Side-chain substitutions in a nanobody directed at an FtsK gamma domain

The site on this FtsK gamma domain-containing protein from Actinomycetes combines an acidic helical face, a leucine-bearing loop and a second helical surface presenting proline, arginine and glutamine. A binder must accommodate both signs of charge while covering the nonpolar groups between them. All structures and binding effects described here come from computational prediction, not from experiment.

Target sequence: MSARGDRDAFLTFFAQGLAAAATATREQMLALARVQEDLVEEVRASSLSSAHAVDLVGLAVANPSFTVRTVQAEFGLSYGRANTLVGQLVDLGLLQLVSPGTHPRRFTAPRVLQVLLAGSPTQRSV

Starting nanobody (VHH) sequence: QVQLQESGGGLVQAGGSLRLSCAASGSSIDNVRTGWYRQAPGKQREFVAISKGTRIVYAGSVKGRFTISRDNAKNTVYLQMNSLEPEDTAVYYCNVIADMLAYWGQGTQVTVSA

In silico complex, binder last:
């Protein structure tokens, strides 16, 4: 008989956990959108001449880690042009090289990475 | 473990000047990306100025009026704000990106009266 009561309590507990997970995902998405907006405004205020500079911000938000070849393939650029574009955002501090001395070189946007790490269930910190 | 403390905010009349300071502890700011952001009541936070090495970028609304600088010996980032306008009223935050992490100060209030 308490099976119905226990089942209702269990379903309530389960639904609360699902709602909390959905809320955390929404907060992470909003935080990523805020980071992307900041990065875009910083790129637009810079004197970069490449038409793809804002597009690279979008790529960095969508890809926590990427290479010059990722950028080359996505934008249809020569390797040299893709490498220059990545380097320009590194010089502004919008991107950073993740793994010095290993190949291929991988890059990230630290502010994007930080949002993703803060959303981890095991790494919550104030 | 970088900690940032902003200071230098206050009330100033339009046309006036303020200098904000951001004292960093726990890590050197040498060769580190630093920046200033601001958030007015009811608005989204917006970038004001960023600096890394010799590269400096300003938001269009403050270019020519604001200057970001740093003193590595004092481990401090500055924002000199001249020709202040009421639209500059906001809480100003400094930001540092070190070891792949972004650190934020608690903010300092700047209020510009007409």
């Amino acid at each position: 008989m308490s099976a119905r009561g226990d089942r209702d309590a269990f379903l309530t507990f389960f639904a609360q956990g699902l709602a909390a997970a959905a809320t955390a995902t929404r907060e992470q998405m909003l935080a990523l959108a805020r980071v992307q907006e900041d990065l875009v405004e910083e790129v637009r205020a810079s004197s970069l001449s490449s038409a793809h500079a804002v597009d690279l911000v979008g790529l960095a938000v969508a890809n926590p880690s990427f290479t010059v070849r990722t950028v080359q393939a996505e934008f249809g650029l020569s390797y040299g042009r893709a490498n220059t574009l990545v380097g320009q955002l590194v010089d502004l501090g919008l991107l950073q090289l993740v793994s010095p001395g290993t190949h291929p070189r991988r890059f990230t946007a630290p502010r994007v990475l930080q949002v993703l790490l803060a959303g981890s269930p095991t790494q919550r910190s104030v | 473990q970088v900690q940032l403390q902003e200071s230098g905010g206050g009330l100033v009349q339009a046309g006036g000047s303020l200098r904000l300071s951001c004292a960093a502890s726990g890590s050197s700011i040498d060769n580190v990306r630093t920046g200033w952001y601001r958030q007015a009541p009811g608005k989204q936070r917006e970038f004001v100025a960023i600096s890394k090495g010799t590269r400096i970028v300003y938001a269009g609304s403050v270019k020519g009026r604001f200057t970001i600088s740093r003193d590595n010996a004092k481990n401090t980032v500055y924002l000199q704000m001249n020709s202040l306008e009421p639209e500059d009223t906001a809480v100003y935050y400094c930001n540092v990106i070190a070891d792949m992490l972004a650190y934020w100060g608690q903010g300092t209030q700047v209020t510009v009266s007409a």

Numbering is sequential along each chain, without an antibody scheme. Initially, binder R33 in CDR1 and framework R45 form salt bridges with target E42 and D38, while framework F47 rests against target E41, E42 and A45. CDR2 reaches the target around E42–S46 and D91–G93, and CDR3 meets target Q96, T108, P110, R111 and Q114. Substitutions always refer to the binder, and each variant is built on and compared with the best design so far, the incumbent.

1. With K52L/I97M, predicted affinity falls sharply. In the incumbent, K52 of CDR2 lies against target L92 and G93, and I97 of CDR3 against target P110 and R111. The variant has no reliable placement on the target, so the loss cannot be traced to either substitution.

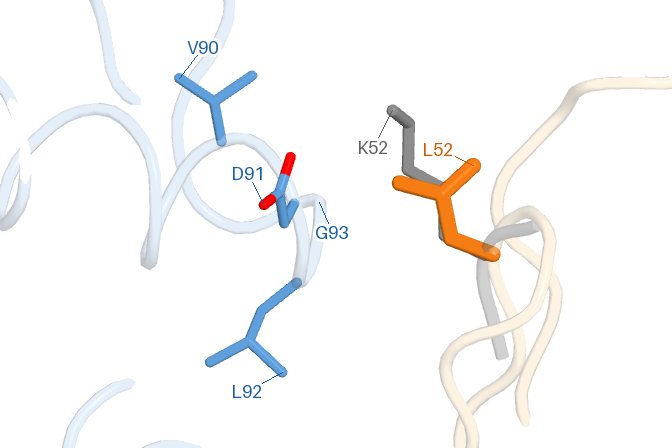
K52L is shown near target V90, D91, L92 and G93, with the old side chain gray, the new one orange and target residues blue. In every panel, a dashed line is a polar contact in that particular model; the text follows the consensus of the predictions, so the two can differ.

2. I50L/T54D is strongly favored by the calculation and becomes the incumbent. Both substitutions lie in CDR2. Leucine, like isoleucine, contacts target E42, while neither residue at 54 engages the target consistently. Binder F47 gains a backbone hydrogen bond to target E41. Moving the side-chain branch at 50 may let the framework settle better, although the aspartate could also contribute.

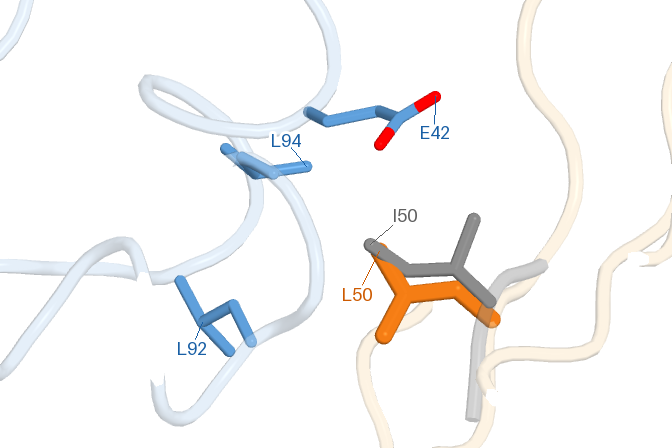
I50L is shown with target E42, L92 and L94.

3. R55K/Y58R comes out ahead in the prediction and is carried forward. In CDR2, the salt bridge from R55 to target D91 gives way to contact between K55 and target L92, while position 58 only grazes target A45 before and after. The salt bridge thus appears dispensable, but these contacts do not clearly explain the gain.

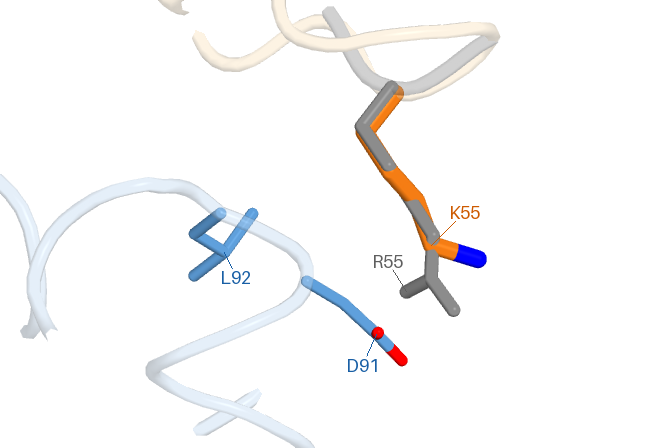
R55K is shown beside target D91 and L92.

4. R33F/L50I is predicted to be severely damaging. Binder R33 pairs with target E42 and lies against target G93, despite the like charge of target R111 nearby. Phenylalanine cannot form that ion pair, and position 50 simultaneously reverts to isoleucine. No dependable complex emerges, and both changes remain suspect.

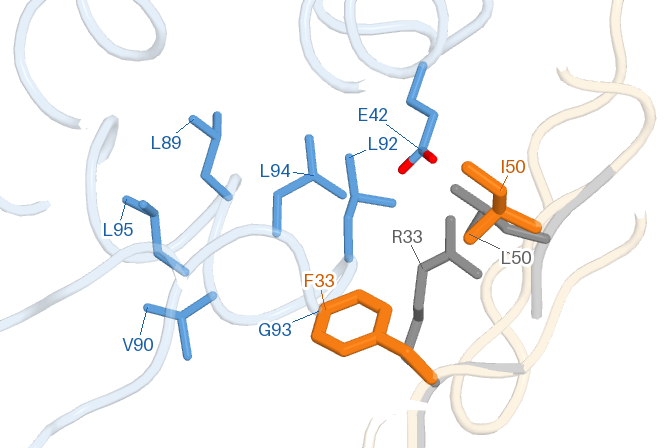
R33F/L50I is overlaid on the incumbent's pose near target E42, L92, G93 and L94.

5. I97K/L101F scores far below the incumbent in the prediction. These CDR3 positions previously met target P110 and R111, and target Q114, respectively. The new binding mode is uncertain, but a lysine facing proline and arginine would plausibly trade nonpolar contact for charge repulsion.

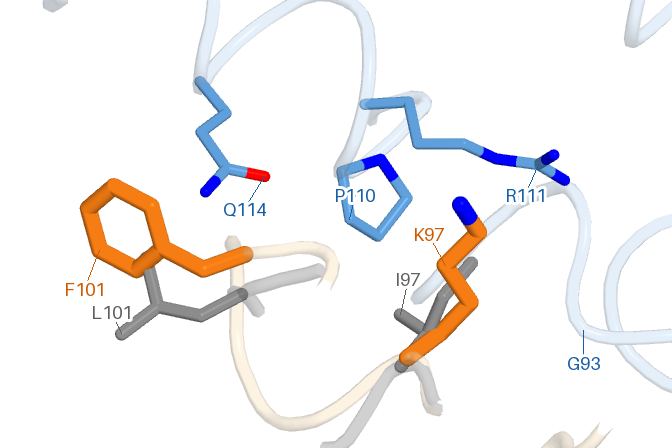
I97K/L101F is overlaid on the incumbent's pose near target P110, R111 and Q114.

6. For L50K/I97L, predicted affinity drops steeply. The incumbent's contacts from L50 to target E42 and from I97 to target P110 and R111 are replaced by no well-defined interface. Lysine might seem a natural partner for E42, but binder R33 already serves that glutamate, and another charge may be costly to bury.

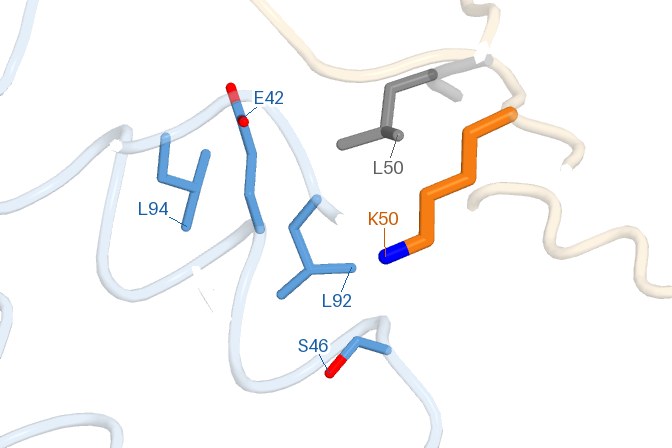
L50K is shown among target E42, S46, L92 and L94.

7. R33Q/L50Y is heavily disfavored by the calculation. Both original residues contact target E42. Glutamine retains hydrogen bonding capacity without the positive charge, and tyrosine needs more room than leucine. Either could explain why the variant cannot be placed with confidence.

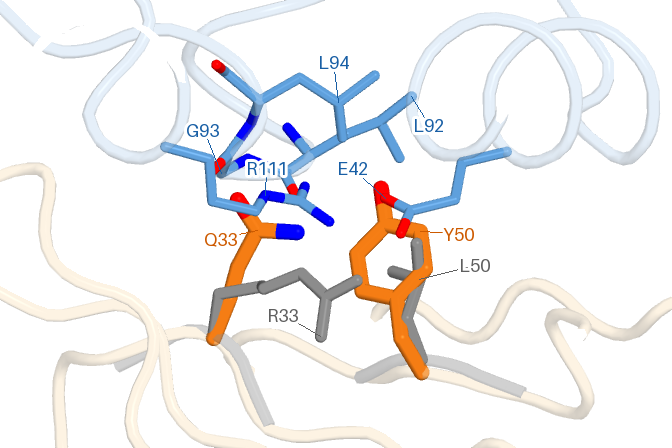
R33Q/L50Y is overlaid on the incumbent's pose around target E42, L92, G93 and R111.

8. R33Y/L50G comes out far behind in the prediction, again without a trustworthy pose. Tyrosine removes the salt bridge to target E42, and glycine removes the side chain that lay against it. Shrinking position 50 therefore does not compensate for an aromatic residue at 33.

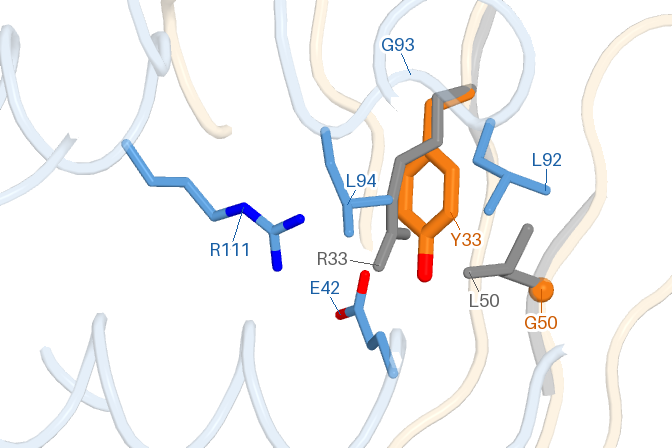
R33Y/L50G is overlaid on the incumbent's pose around target E42, L92, G93 and L94.

9. R58N/I97P lowers predicted affinity greatly. Position 58 remains marginal to target A45, but proline at 97 only skims target P110 and leaves R111. Binder M100 loses target T108, and new contacts from binder Y37 to target E42 and binder A102 to target R111 do not compensate. Proline may distort CDR3 by restricting its backbone.

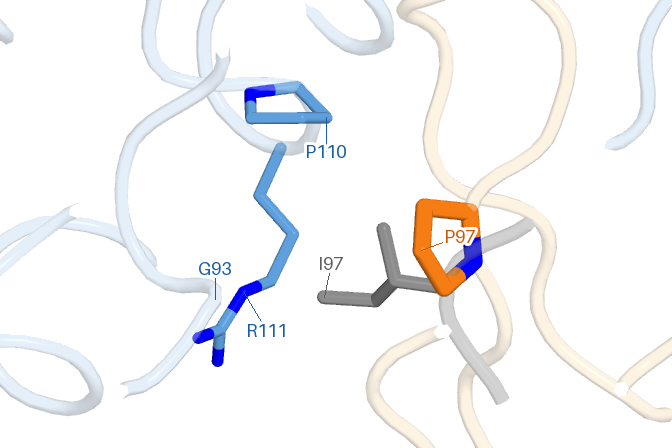
I97P is shown with target G93, P110 and R111.

10. I97V/L101M is predicted to be tolerated, and the incumbent stays. Valine preserves the contacts with target P110 and R111, and methionine the contact with target Q114. These modest changes in nonpolar shape seem to cover the same surface about equally well.

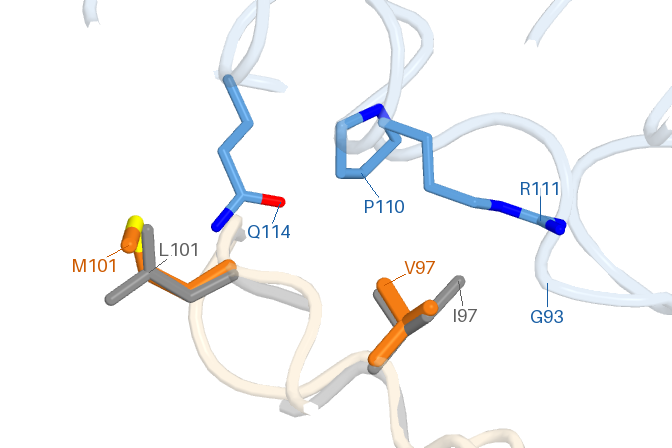
I97V/L101M is shown against target P110, R111 and Q114.

11. With D99E/A102M, predicted affinity rises, and the variant becomes the incumbent. Neither acid at CDR3 position 99 makes a steady target contact. M102 keeps alanine's backbone hydrogen bond to target Q114 and also reaches target R111, which binder I97 now relinquishes. Methionine may cover the arginine's hydrocarbon stem well, although its effect is not separated from that of D99E.

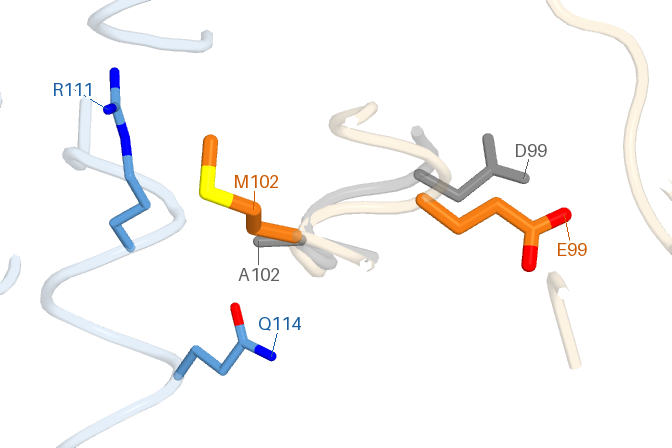
A102M and D99E are shown with target R111 and Q114.

12. L50Y/M102D is strongly disfavored by the calculation and yields no reliable pose. Tyrosine replaces the leucine against target E42, and aspartate the methionine against target R111 and Q114. Any attraction between aspartate and R111 is evidently insufficient, and L50Y has now appeared in two large predicted losses.

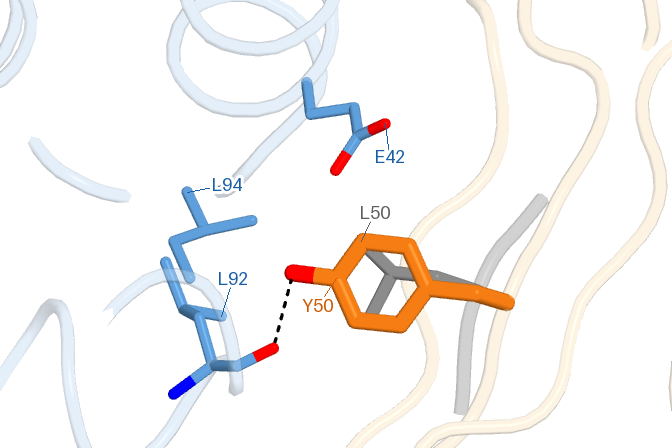
L50Y is shown near target E42, L92 and L94.

13. L50I/M102V falls plainly behind in the prediction. I50 still meets target E42, and V102 keeps the backbone hydrogen bond to target Q114 while touching target P110, R111 and Q114. Binder Y37 and I97 gain contact with target R111, and binder K52 exchanges target G93 for a hydrogen bond to the target V90 backbone. However, binder L101 loses target Q114, and the F47 backbone bond to target E41 disappears. That bond arrived with L50, consistent with a preference for leucine.

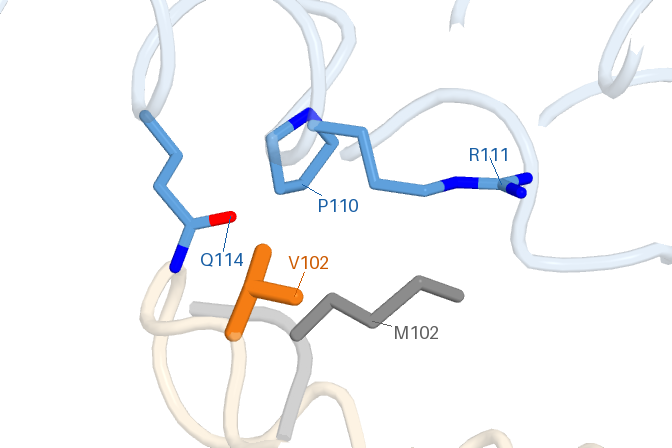
M102V is shown with target P110, R111 and Q114.

14. R58P/L101W leaves predicted affinity essentially unchanged and is not retained. Proline, like arginine, only brushes target A45. Tryptophan maintains contact with target Q114 and extends to target L117, so position 101 appears to have room for a large ring without an evident benefit.

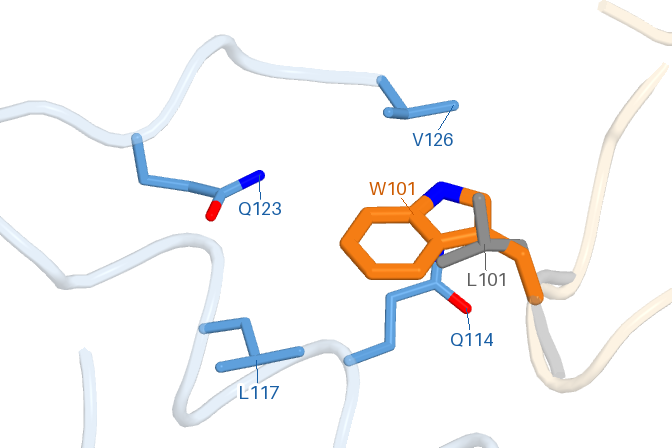
L101W is shown with target Q114, L117, Q123 and V126.

15. I97L/L101T is about level with the incumbent in the prediction and is set aside. L97 still meets target P110, whereas T101 scarcely reaches target Q114. Binder R33 loses target G93, and binder K52 loses target L92. Tolerance of I97L here points toward L50K as the likelier liability in variant 6.

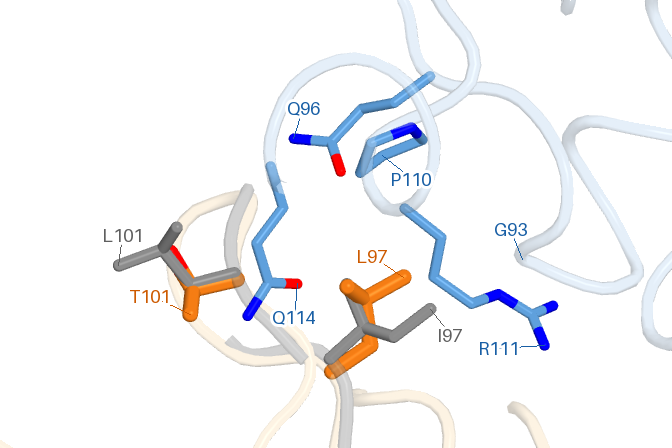
I97L/L101T is shown near target P110, R111 and Q114.

16. R33F/V57T is predicted to be highly damaging, with no convincing complex. Phenylalanine eliminates the salt bridge to target E42, while threonine adds a hydroxyl where V57 of CDR2 lay against target A45 and S46. Because this loss occurs with L50 intact, it strengthens the case for arginine at 33, though V57T may contribute.

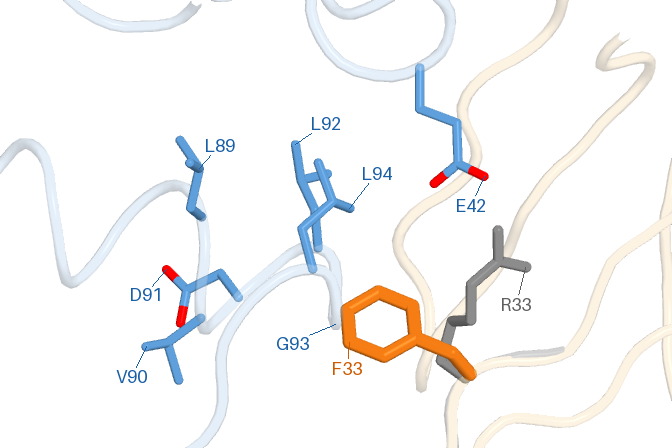
R33F is overlaid on the incumbent's pose near target E42, D91, L92 and G93.

The best design overall is variant 11, which carries I50L/T54D/R55K/Y58R/D99E/A102M. It comes out far ahead of the starting nanobody in the prediction, and its interface is modelled with confidence.

Final sequence: QVQLQESGGGLVQAGGSLRLSCAASGSSIDNVRTGWYRQAPGKQREFVALSKGDKIVRAGSVKGRFTISRDNAKNTVYLQMNSLEPEDTAVYYCNVIAEMLMYWGQGTQVTVSA

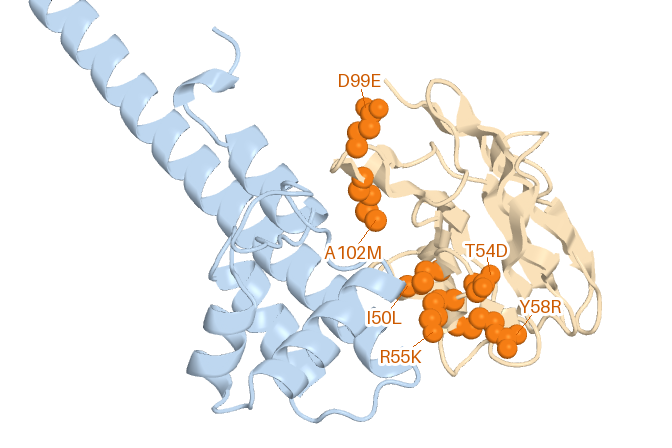
The final complex is shown with the target pale blue, the binder pale orange and side chains that differ from the start as orange spheres.

The predictions favor a binder that meets the acidic helix with both charge and close packing. Binder R33 pairs with target E42, and leucine at 50 lies against the same glutamate. The unvaried framework residues Y37, R45 and F47 supply further contacts across target D38, E41, E42 and A45. Lysines at binder 52 and 55 rest on the target loop around L92, and binder V57 covers target A45 and S46.

In CDR3, the predictions favor an aliphatic residue at 97 against target P110 and methionine at 102 against target R111, with a backbone hydrogen bond to target Q114. Binder M100 covers target Q96, V98 and T108, while position 101 accepts varied sizes. Changes to avoid are removal of the arginine at 33, charged, aromatic or glycine residues at 50, and lysine or proline at 97. Since every substitution was tested in a pair, these preferences remain inferences from the computed patterns.